User: The site on this Sulfobacillus holo-[acyl-carrier-protein] synthase is mostly helical, with arginines interspersed among aromatic and aliphatic side chains. How can an antibody Fv suit a surface that is both charged and greasy?

The target sequence is: MIYGIGVDATEIARIAKALRNPRFLPRLFTEEEARSIGNGPESVRRWAARFAAKEALIKACGGIRQSRWTDIEIIRQVHQEPMVRVRGPLGQWIEQNHLKIWLSFTHEQHYAIAMVVLEKGSA

The starting Fv is: VH: QVQLVQSGAEVKKPGASVKVSCKAFGYDSSKDTIHWVRQAPGQGLEWVGWINRKNGESKYAQKFQGRVTMTRDTSISTAYMELSRLRSDDTAVYYCARDVRLGDYSAYDVWGQGTMVTVSS VL: DIQMTQSPSSVSASVGDRVTIACRASQDVLDFLNWYQQRPGKAPQLLIYAADKLYSGVPSRFSGSGSGTDFTLTINSLQPEDFATYYCQQNFYEPDTFGGGTKLEIK

A model of the two together, with the target as the first chain:
């Protein structure tokens, strides 16, 4: 059963602008995410994709439910799609409701786009 | 008790410089960020810049670039803002404020009492 | 720079009234919106952070709402100490920017 859906499209230029604020990364991303994404010009698209993914998850859940943005981690897996790890109150809510998170995202020249589907298992 | 205490009021002539101090009490200030905000008489709040006390990095609003310098002395838990080539429209109360992390957010939770700087001939 | 527009610029109200103050950002700032209170002759004080989170020690008659570009501060059952100027501030994009202020006066 589909419990919720969230979609976000994020301008890469917006993320480039936000990265100039030294508070942007530590507010929204864990140190582990930052290390895995790295620095340099290509990193802006990778940041934009993960930003869109977090936004899409929050929309699918109907809000962040008192969690921190850093409670949502987009974990890179070698040779696999990135997966989501959610901690804190939002993670507890997802677990209590028996929800499975499906995530896909992509980017092109100007935008990163992410979609989240929340699936509720059969009782 | 956490507080920021600023240096006293100053009266300056046009073309002079002023250096305002902001001393931290009651917390470990060695790693915080201090923002400077001014308020002309009867006017709103205007951001001047920030200094990161951990590494000394600073950034200034474009209109003050070239006239403002922010420094710190970590041994006495004090941040400074120096504004040069003063003009009459620099007359304002100058505040320092601590940027505190509140979860994934931040805000200016502790403000100094303000330092009146009057620029008049 | 992100422009923050507050409305109204001033409002007259009586003790016990409900007052609503609006703040609009020129670009999406998510929920990175703070509210400060400044009493006459005093430094500003933090009321609300992250659009809707009450700072420690702030009375529950204060509340904030909104996200993106449109934000609201609401004061329920005004008290004499609430007559002050209120500022919104975004801190998502650098530089941090403030609204022009809303002065709340006794009617």
């Amino acid at each position: 059963m589909i419990y919720g859906i969230g979609v976000d499209a994020t301008e890469i230029a917006r993320i480039a602008k936000a990265l100039r604020n030294p508070r942007f990364l530590p507010r929204l991303f864990t140190e582990e995410e930052a290390r895995s994404i790295g620095n340099g010009p290509e990193s802006v698209r990778r940041w934009a994709a993960r930003f869109a993914a977090k936004e899409a998850l929050i929309k699918a859940c109907g809000g962040i439910r008192q969690s921190r943005w850093t409670d949502i981690e987009i974990i890179r897996q070698v040779h696999q799609e990135p997966m989501v790890r959610v901690r804190g109150p939002l993670g507890q809510w997802i677990e209590q409701n028996h929800l499975k998170i499906w995530l896909s995202f992509t980017h092109e020249q100007h935008y990163a786009i992410a979609m989240v589907v929340l699936e509720k298992g059969s009782a | 008790q956490v507080q920021l205490v600023q240096s006293g009021a100053e009266v300056k002539k046009p073309g002079a410089s002023v250096k305002v101090s902001c001393k931290a009490f009651g917390y470990d200030s060695s790693k915080d960020t201090i923002h400077w905000v001014r308020q002309a008489p009867g006017q709103g709040l205007e951001w001047v810049g920030w200094i990161n006390r951990k590494n000394g990095e600073s950034k200034y609003a474009q209109k003050f670039q070239g006239r403002v310098t922010m420094t710190r002395d970590t041994s006495i838990s004090t941040a400074y803002m120096e504004l040069s080539r003063l003009r009459s429209d620099d007359t304002a109360v100058y505040y320092c404020a601590r940027d505190v992390r509140l979860g994934d957010y931040s805000a200016y939770d502790v403000w100094g009492q303000g330092t009146m700087v009057t620029v008049s001939s | 720079d992100i422009q923050m527009t507050q409305s109204p610029s001033s409002v007259s109200a009586s003790v016990g009234d409900r007052v609503t103050i609006a703040c609009r950002a020129s670009q999406d700032v998510l929920d990175f919106l703070n509210w400060y209170q400044q009493r006459p002759g005093k430094a500003p004080q933090l009321l609300i952070y992250a659009a809707d989170k009450l700072y420690s020690g702030v009375p529950s008659r204060f509340s904030g709402s909104g996200s993106g570009t449109d934000f609201t501060l609401t004061i329920n059952s005004l008290q004499p100490e609430d007559f002050a100027t209120y500022y919104c501030q975004q801190n998502f994009y650098e530089p941090d920017t403030f609204g022009g202020g809303t002065k709340l006066e006794i009617k």

Reply: It has to compensate for the water that charged groups lose on burial while fitting the nonpolar surface between them. All structures and binding outcomes here are computed, not measured. Numbering runs sequentially along each chain, not by an antibody scheme.

User: Does heavy-chain D99E + heavy-chain Y105G + light-chain V29I favour binding or disfavour it?

Reply: It strongly disfavours predicted binding. Originally, heavy-chain D99 forms a salt bridge with target R23, heavy-chain Y105 grazes target W69, and light-chain V29 has no steady contact. The candidate has no reliable pose, so no one swap can be blamed.

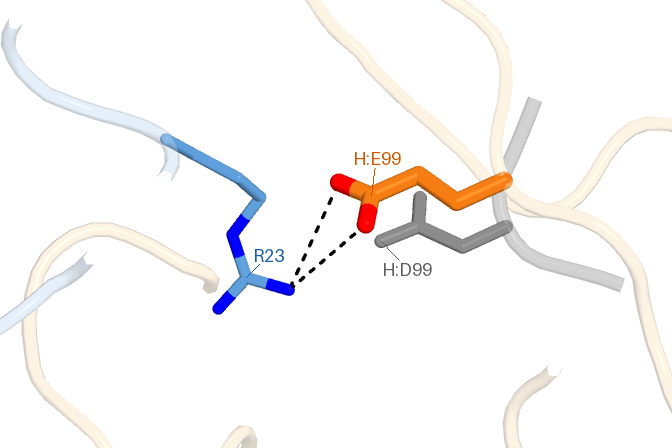
Heavy-chain D99E near target R23, with the old side chain gray, the new one orange and target residues blue. Only one of the repeated predictions is pictured each time, with dashes for its possible hydrogen bonds; the text follows the consensus of the predictions, so the two can differ.

User: Does binding rise after heavy-chain D99E alone?

Reply: No, it is predicted to fall sharply, and the pose becomes uncertain. Glutamate keeps the charge but adds a methylene, so the bridge to target R23 probably depends on aspartate's shorter reach.

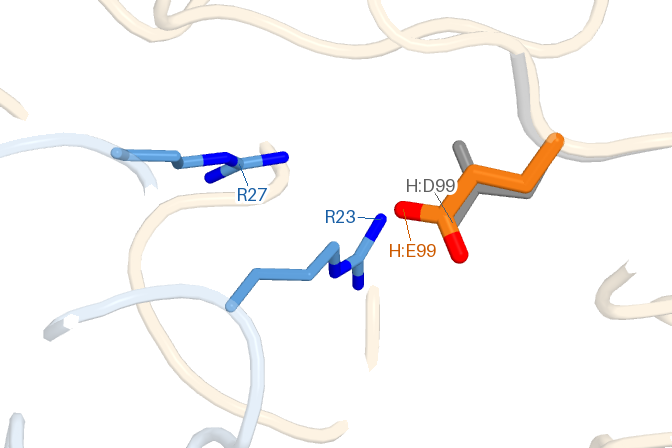
Heavy-chain D99E laid onto the earlier pose, with target R23 and R27.

User: How does light-chain D31E change affinity?

Reply: It probably lowers it considerably. The aspartate only brushes target W69, whereas glutamate hydrogen-bonds to it, but light-chain Q27 loses its hydrogen bond to target K17. That exchange does not readily explain so large a drop.

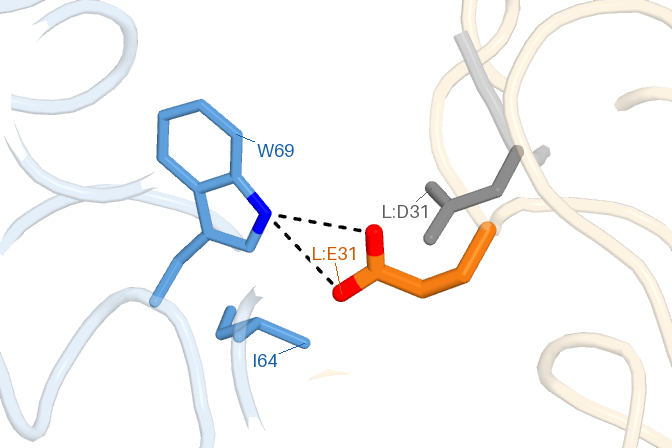
Light-chain D31E beside target I64 and W69.

User: Is heavy-chain D104R + light-chain D28W + light-chain D31M an improvement or a regression?

Reply: A large predicted regression, with no dependable pose. Heavy-chain D104 originally rests against target R27, R68 and T70, hydrogen-bonding to T70. Light-chain D28 pairs with target R14, and light-chain D31 skims target W69. Removing acids and adding arginine plausibly repels this basic surface, though the effects cannot be separated.

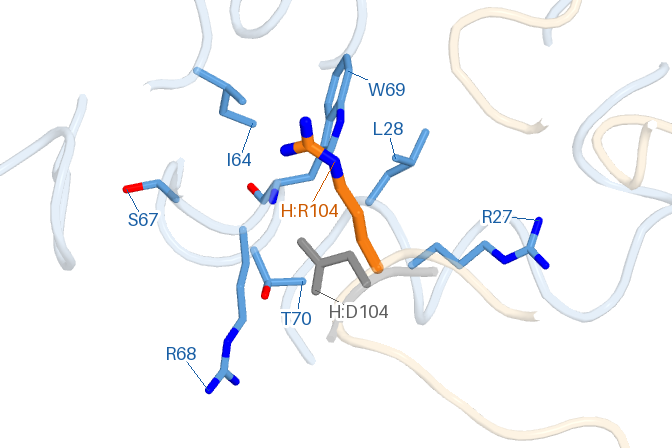
Heavy-chain D104R laid onto the earlier pose, among target residues including R27, R68 and T70.

User: Does light-chain D96G help binding or hurt it?

Reply: It is predicted to hurt badly. The aspartate in this light-chain CDR3 position forms a salt bridge with target R23. Glycine removes that charge and may loosen the loop, and no convincing complex emerges.

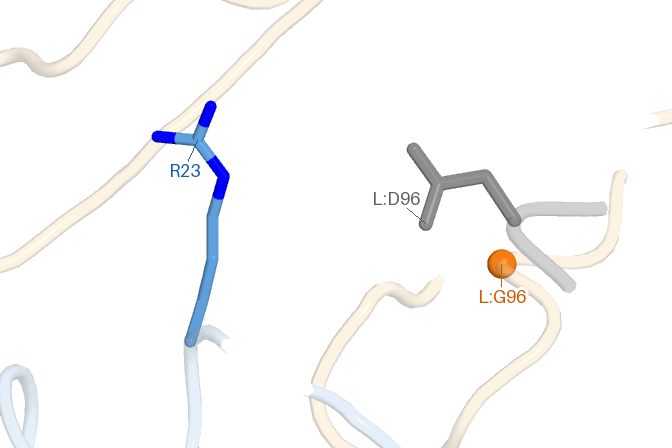
Light-chain D96G beside target R23.

User: Determine whether binding rises after light-chain E94N.

Reply: No, modelled binding falls steeply. The glutamate lies against target N21, and the shorter, still polar asparagine may cover it poorly. Without a trustworthy pose, that remains a guess.

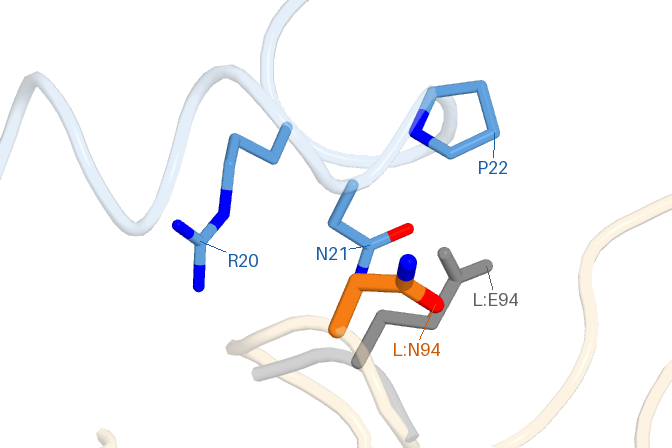
Light-chain E94N with target R20, N21 and P22.

User: What does heavy-chain S106T + light-chain D28E + light-chain D96N do to affinity?

Reply: It probably lowers it greatly. Heavy-chain S106 hydrogen-bonds to target R23 and R27, while light-chain D28 and D96 pair with target R14 and R23, respectively. Added branching, extra length or lost charge could each disturb these contacts, but the candidate cannot be placed reliably.

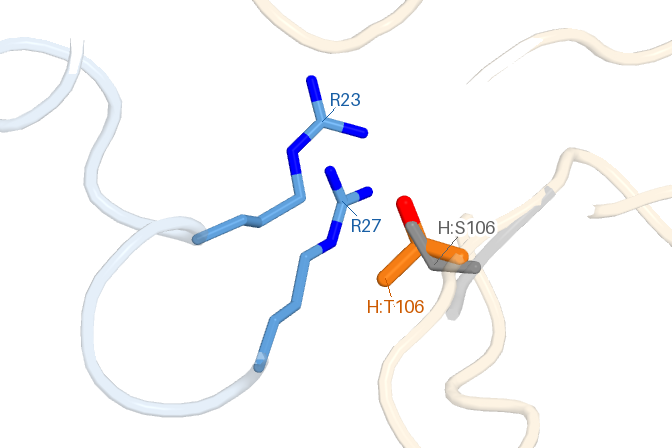
Heavy-chain S106T laid onto the earlier pose, with target R23 and R27.

User: Is heavy-chain D99Y + light-chain F32W + light-chain E94N a step forward or back?

Reply: A long step back in predicted binding, with no settled pose. It removes an acid facing target R23, enlarges the ring against target R27 and L28, and shortens the side chain on target N21. Light-chain E94N already fares badly alone, so this says little about the other swaps.

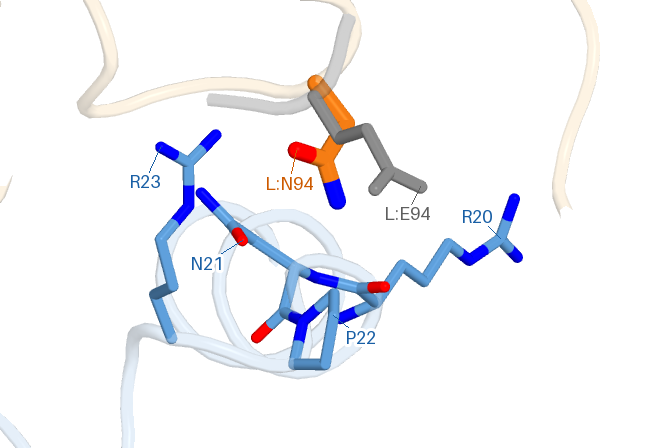
Light-chain E94N laid onto the earlier pose, with target R20, N21, P22 and R23.

User: Does light-chain F32N favour binding or disfavour it?

Reply: It heavily disfavours computed binding. This light-chain CDR1 phenylalanine offers a broad nonpolar face to target R27 and L28. A small amide presumably cannot replace that surface, and the pose is left unresolved.

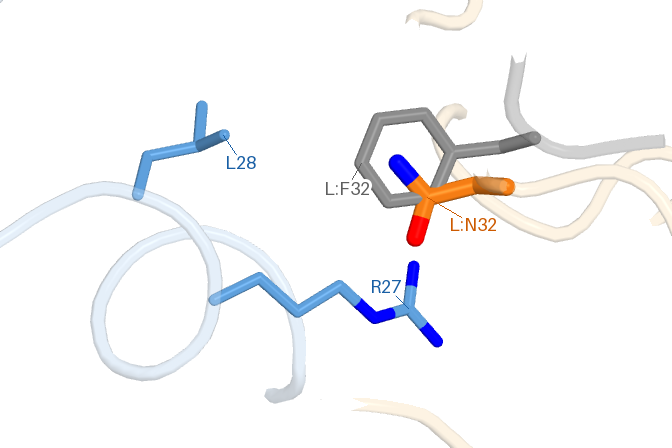
Light-chain F32N beside target R27 and L28.

User: Does binding go up with heavy-chain H35E?

Reply: No, it is expected to drop substantially. The histidine makes only glancing contact with target R23, and the glutamate candidate has no credible pose. The contacts do not explain why, but proximity to arginine is apparently not enough to justify an acid.

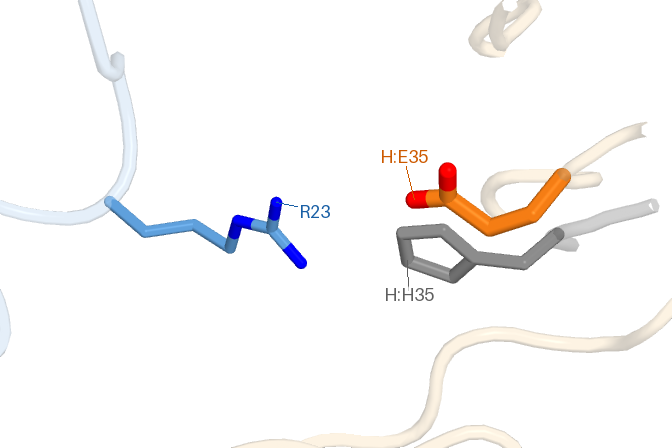
Heavy-chain H35E near target R23.

User: How does light-chain F32W alone change affinity?

Reply: It probably lowers it a great deal. Tryptophan stays aromatic, yet no clear binding mode results. Together with the asparagine result, this suggests that the space by target R27 and L28 suits phenylalanine's size and shape. The starting Fv remains the best design so far.

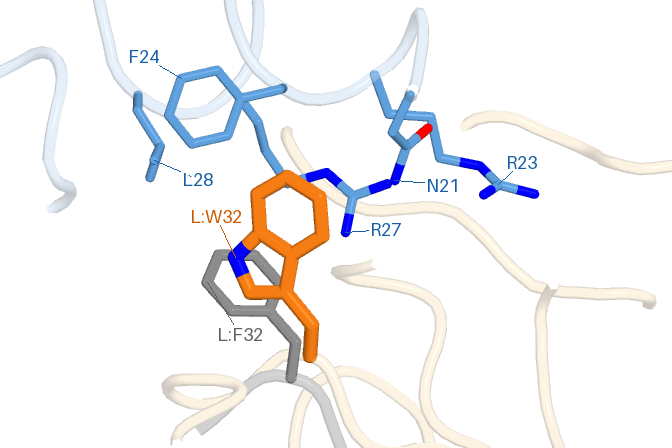
Light-chain F32W among target N21, R23, F24, R27 and L28.

User: Is light-chain N91D an improvement or a regression?

Reply: A predicted improvement, and it is carried forward. This light-chain CDR3 residue keeps its backbone hydrogen bonds to target N21 and R27 and gains salt bridges with target R23 and R27. Aspartate is nearly the same shape as asparagine, so it likely adds a matching charge without disturbing the fit.

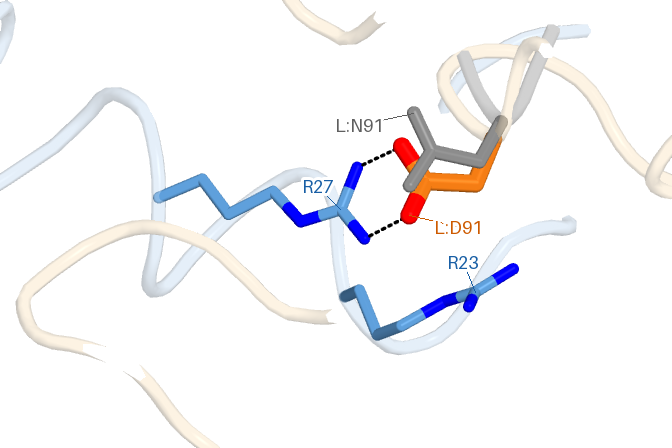
Light-chain N91D with target R23 and R27.

User: Does adding light-chain E94L favour binding or disfavour it?

Reply: It favours predicted binding and joins light-chain N91D in the best design so far. Leucine lies against target N21 as glutamate does, and heavy-chain W50 now meets target R23. Asparagine also removes the charge but fares badly in the starting Fv, so the benefit more plausibly comes from nonpolar bulk than from neutrality.

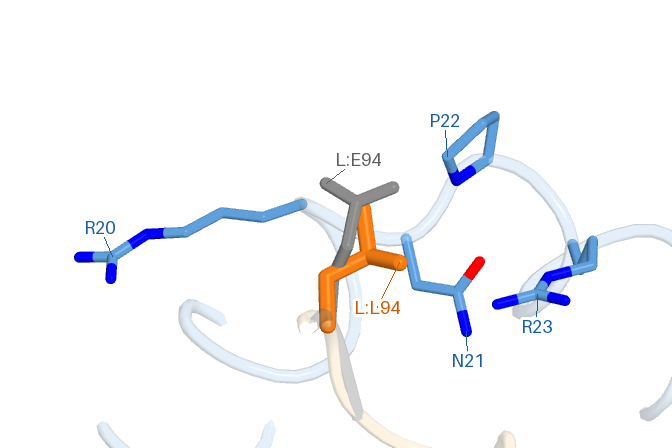
Light-chain E94L with target R20, N21, P22 and R23.

User: Determine whether binding rises after heavy-chain D104W.

Reply: No, it falls markedly in the prediction. The aspartate sits against target R27, R68 and T70 and hydrogen-bonds to T70. Tryptophan instead contacts target F24, L28 and F51, the pose shifts, and heavy-chain W50 leaves target R23. The new hydrophobic contacts apparently do not repay that rearrangement.

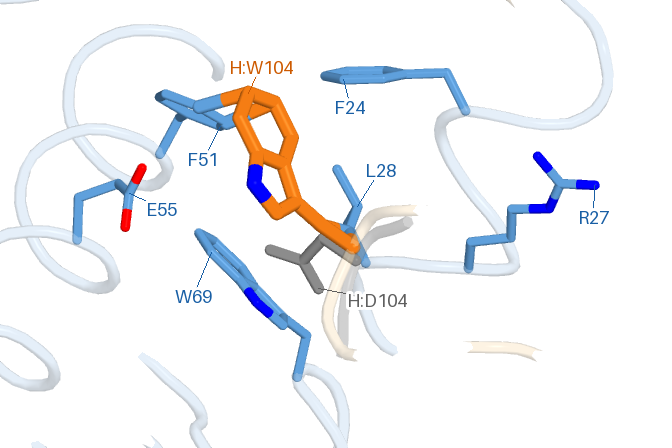
Heavy-chain D104W with the old binder laid onto the new pose, near target residues including F24, L28 and F51.

User: How does heavy-chain S106D + light-chain D31E + light-chain Y93F change affinity?

Reply: It probably raises it, and all three swaps are kept. At heavy-chain 106, a hydrogen bond to target R27 becomes a salt bridge, with added packing against target R23. Light-chain 31 hydrogen-bonds to target W69 both before and after. Light-chain F93 gives up tyrosine's hydrogen bond to target R14 but still covers target R14, K17 and A18, while light-chain L30 loses contact with target L28.

The salt bridge is an appealing explanation, but no candidate isolates it. Light-chain D31E, harmful alone in the starting Fv, may be tolerated here or simply outweighed.

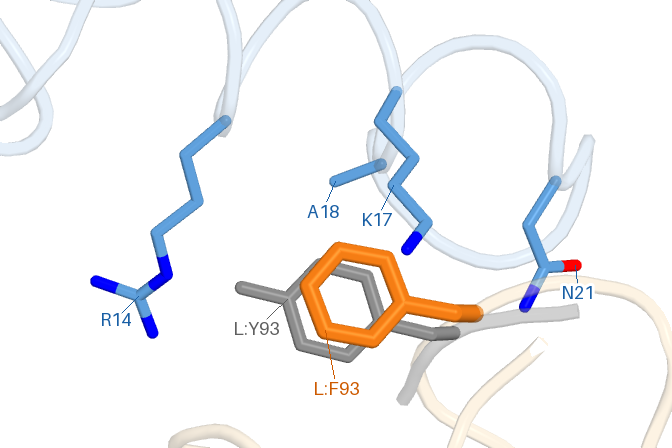
Light-chain Y93F with target R14, K17, A18 and N21.

User: Is heavy-chain D106W an improvement or a regression over the best design so far?

Reply: Neither; predicted binding is on par, so the aspartate stays. Tryptophan trades the salt bridge to target R27 for packing across target R23, P26 and R27. Target R23 also loses its salt bridge with light-chain D91 but gains hydrogen bonds with that residue's backbone and with heavy-chain H35. These gains seem to offset the lost charge pairing.

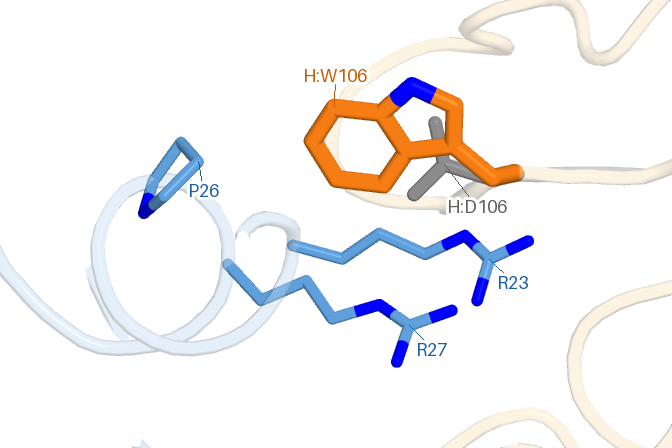
Heavy-chain D106W with target R23, P26 and R27.

User: Which design comes out best overall?

Reply: The one carrying heavy-chain S106D with light-chain D31E + N91D + Y93F + E94L. Its predicted binding is far better than the starting Fv's, and its interface is modelled with confidence.

Its sequence is: VH: QVQLVQSGAEVKKPGASVKVSCKAFGYDSSKDTIHWVRQAPGQGLEWVGWINRKNGESKYAQKFQGRVTMTRDTSISTAYMELSRLRSDDTAVYYCARDVRLGDYDAYDVWGQGTMVTVSS VL: DIQMTQSPSSVSASVGDRVTIACRASQDVLEFLNWYQQRPGKAPQLLIYAADKLYSGVPSRFSGSGSGTDFTLTINSLQPEDFATYYCQQDFFLPDTFGGGTKLEIK

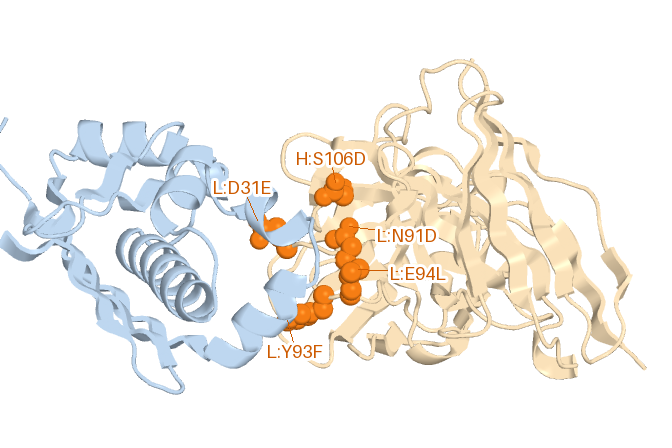
The whole final complex, with the target pale blue, the binder pale orange and side chains that differ from the start as orange spheres.

User: What does this target want from a binder?

Reply: The predictions favour short, well-placed acids around its arginines. Heavy-chain D99 and light-chain D91 and D96 pair with target R23, while light-chain D91 and heavy-chain D106 pair with target R27, although tryptophan serves about equally at heavy-chain 106. Light-chain D28 engages target R14 despite lying near target E55, and heavy-chain D104 pairs with target R68 in the final model.

They also favour fitted nonpolar side chains among those charges: light-chain F32 on target R27 and L28, and light-chain L94 on target N21. Light-chain F93 covers target R14, K17 and A18. Light-chain L30 meets target F51 and W69, and light-chain F92 meets target A18 and F24, though no candidate varies either.

They disfavour lengthening heavy-chain D99, stripping light-chain D96 of its side chain, replacing light-chain F32 with a small amide or a larger ring, and placing asparagine at light-chain 94, tryptophan at heavy-chain 104 or glutamate at heavy-chain 35. Added charge or bulk appears useful only where the existing geometry can accommodate it.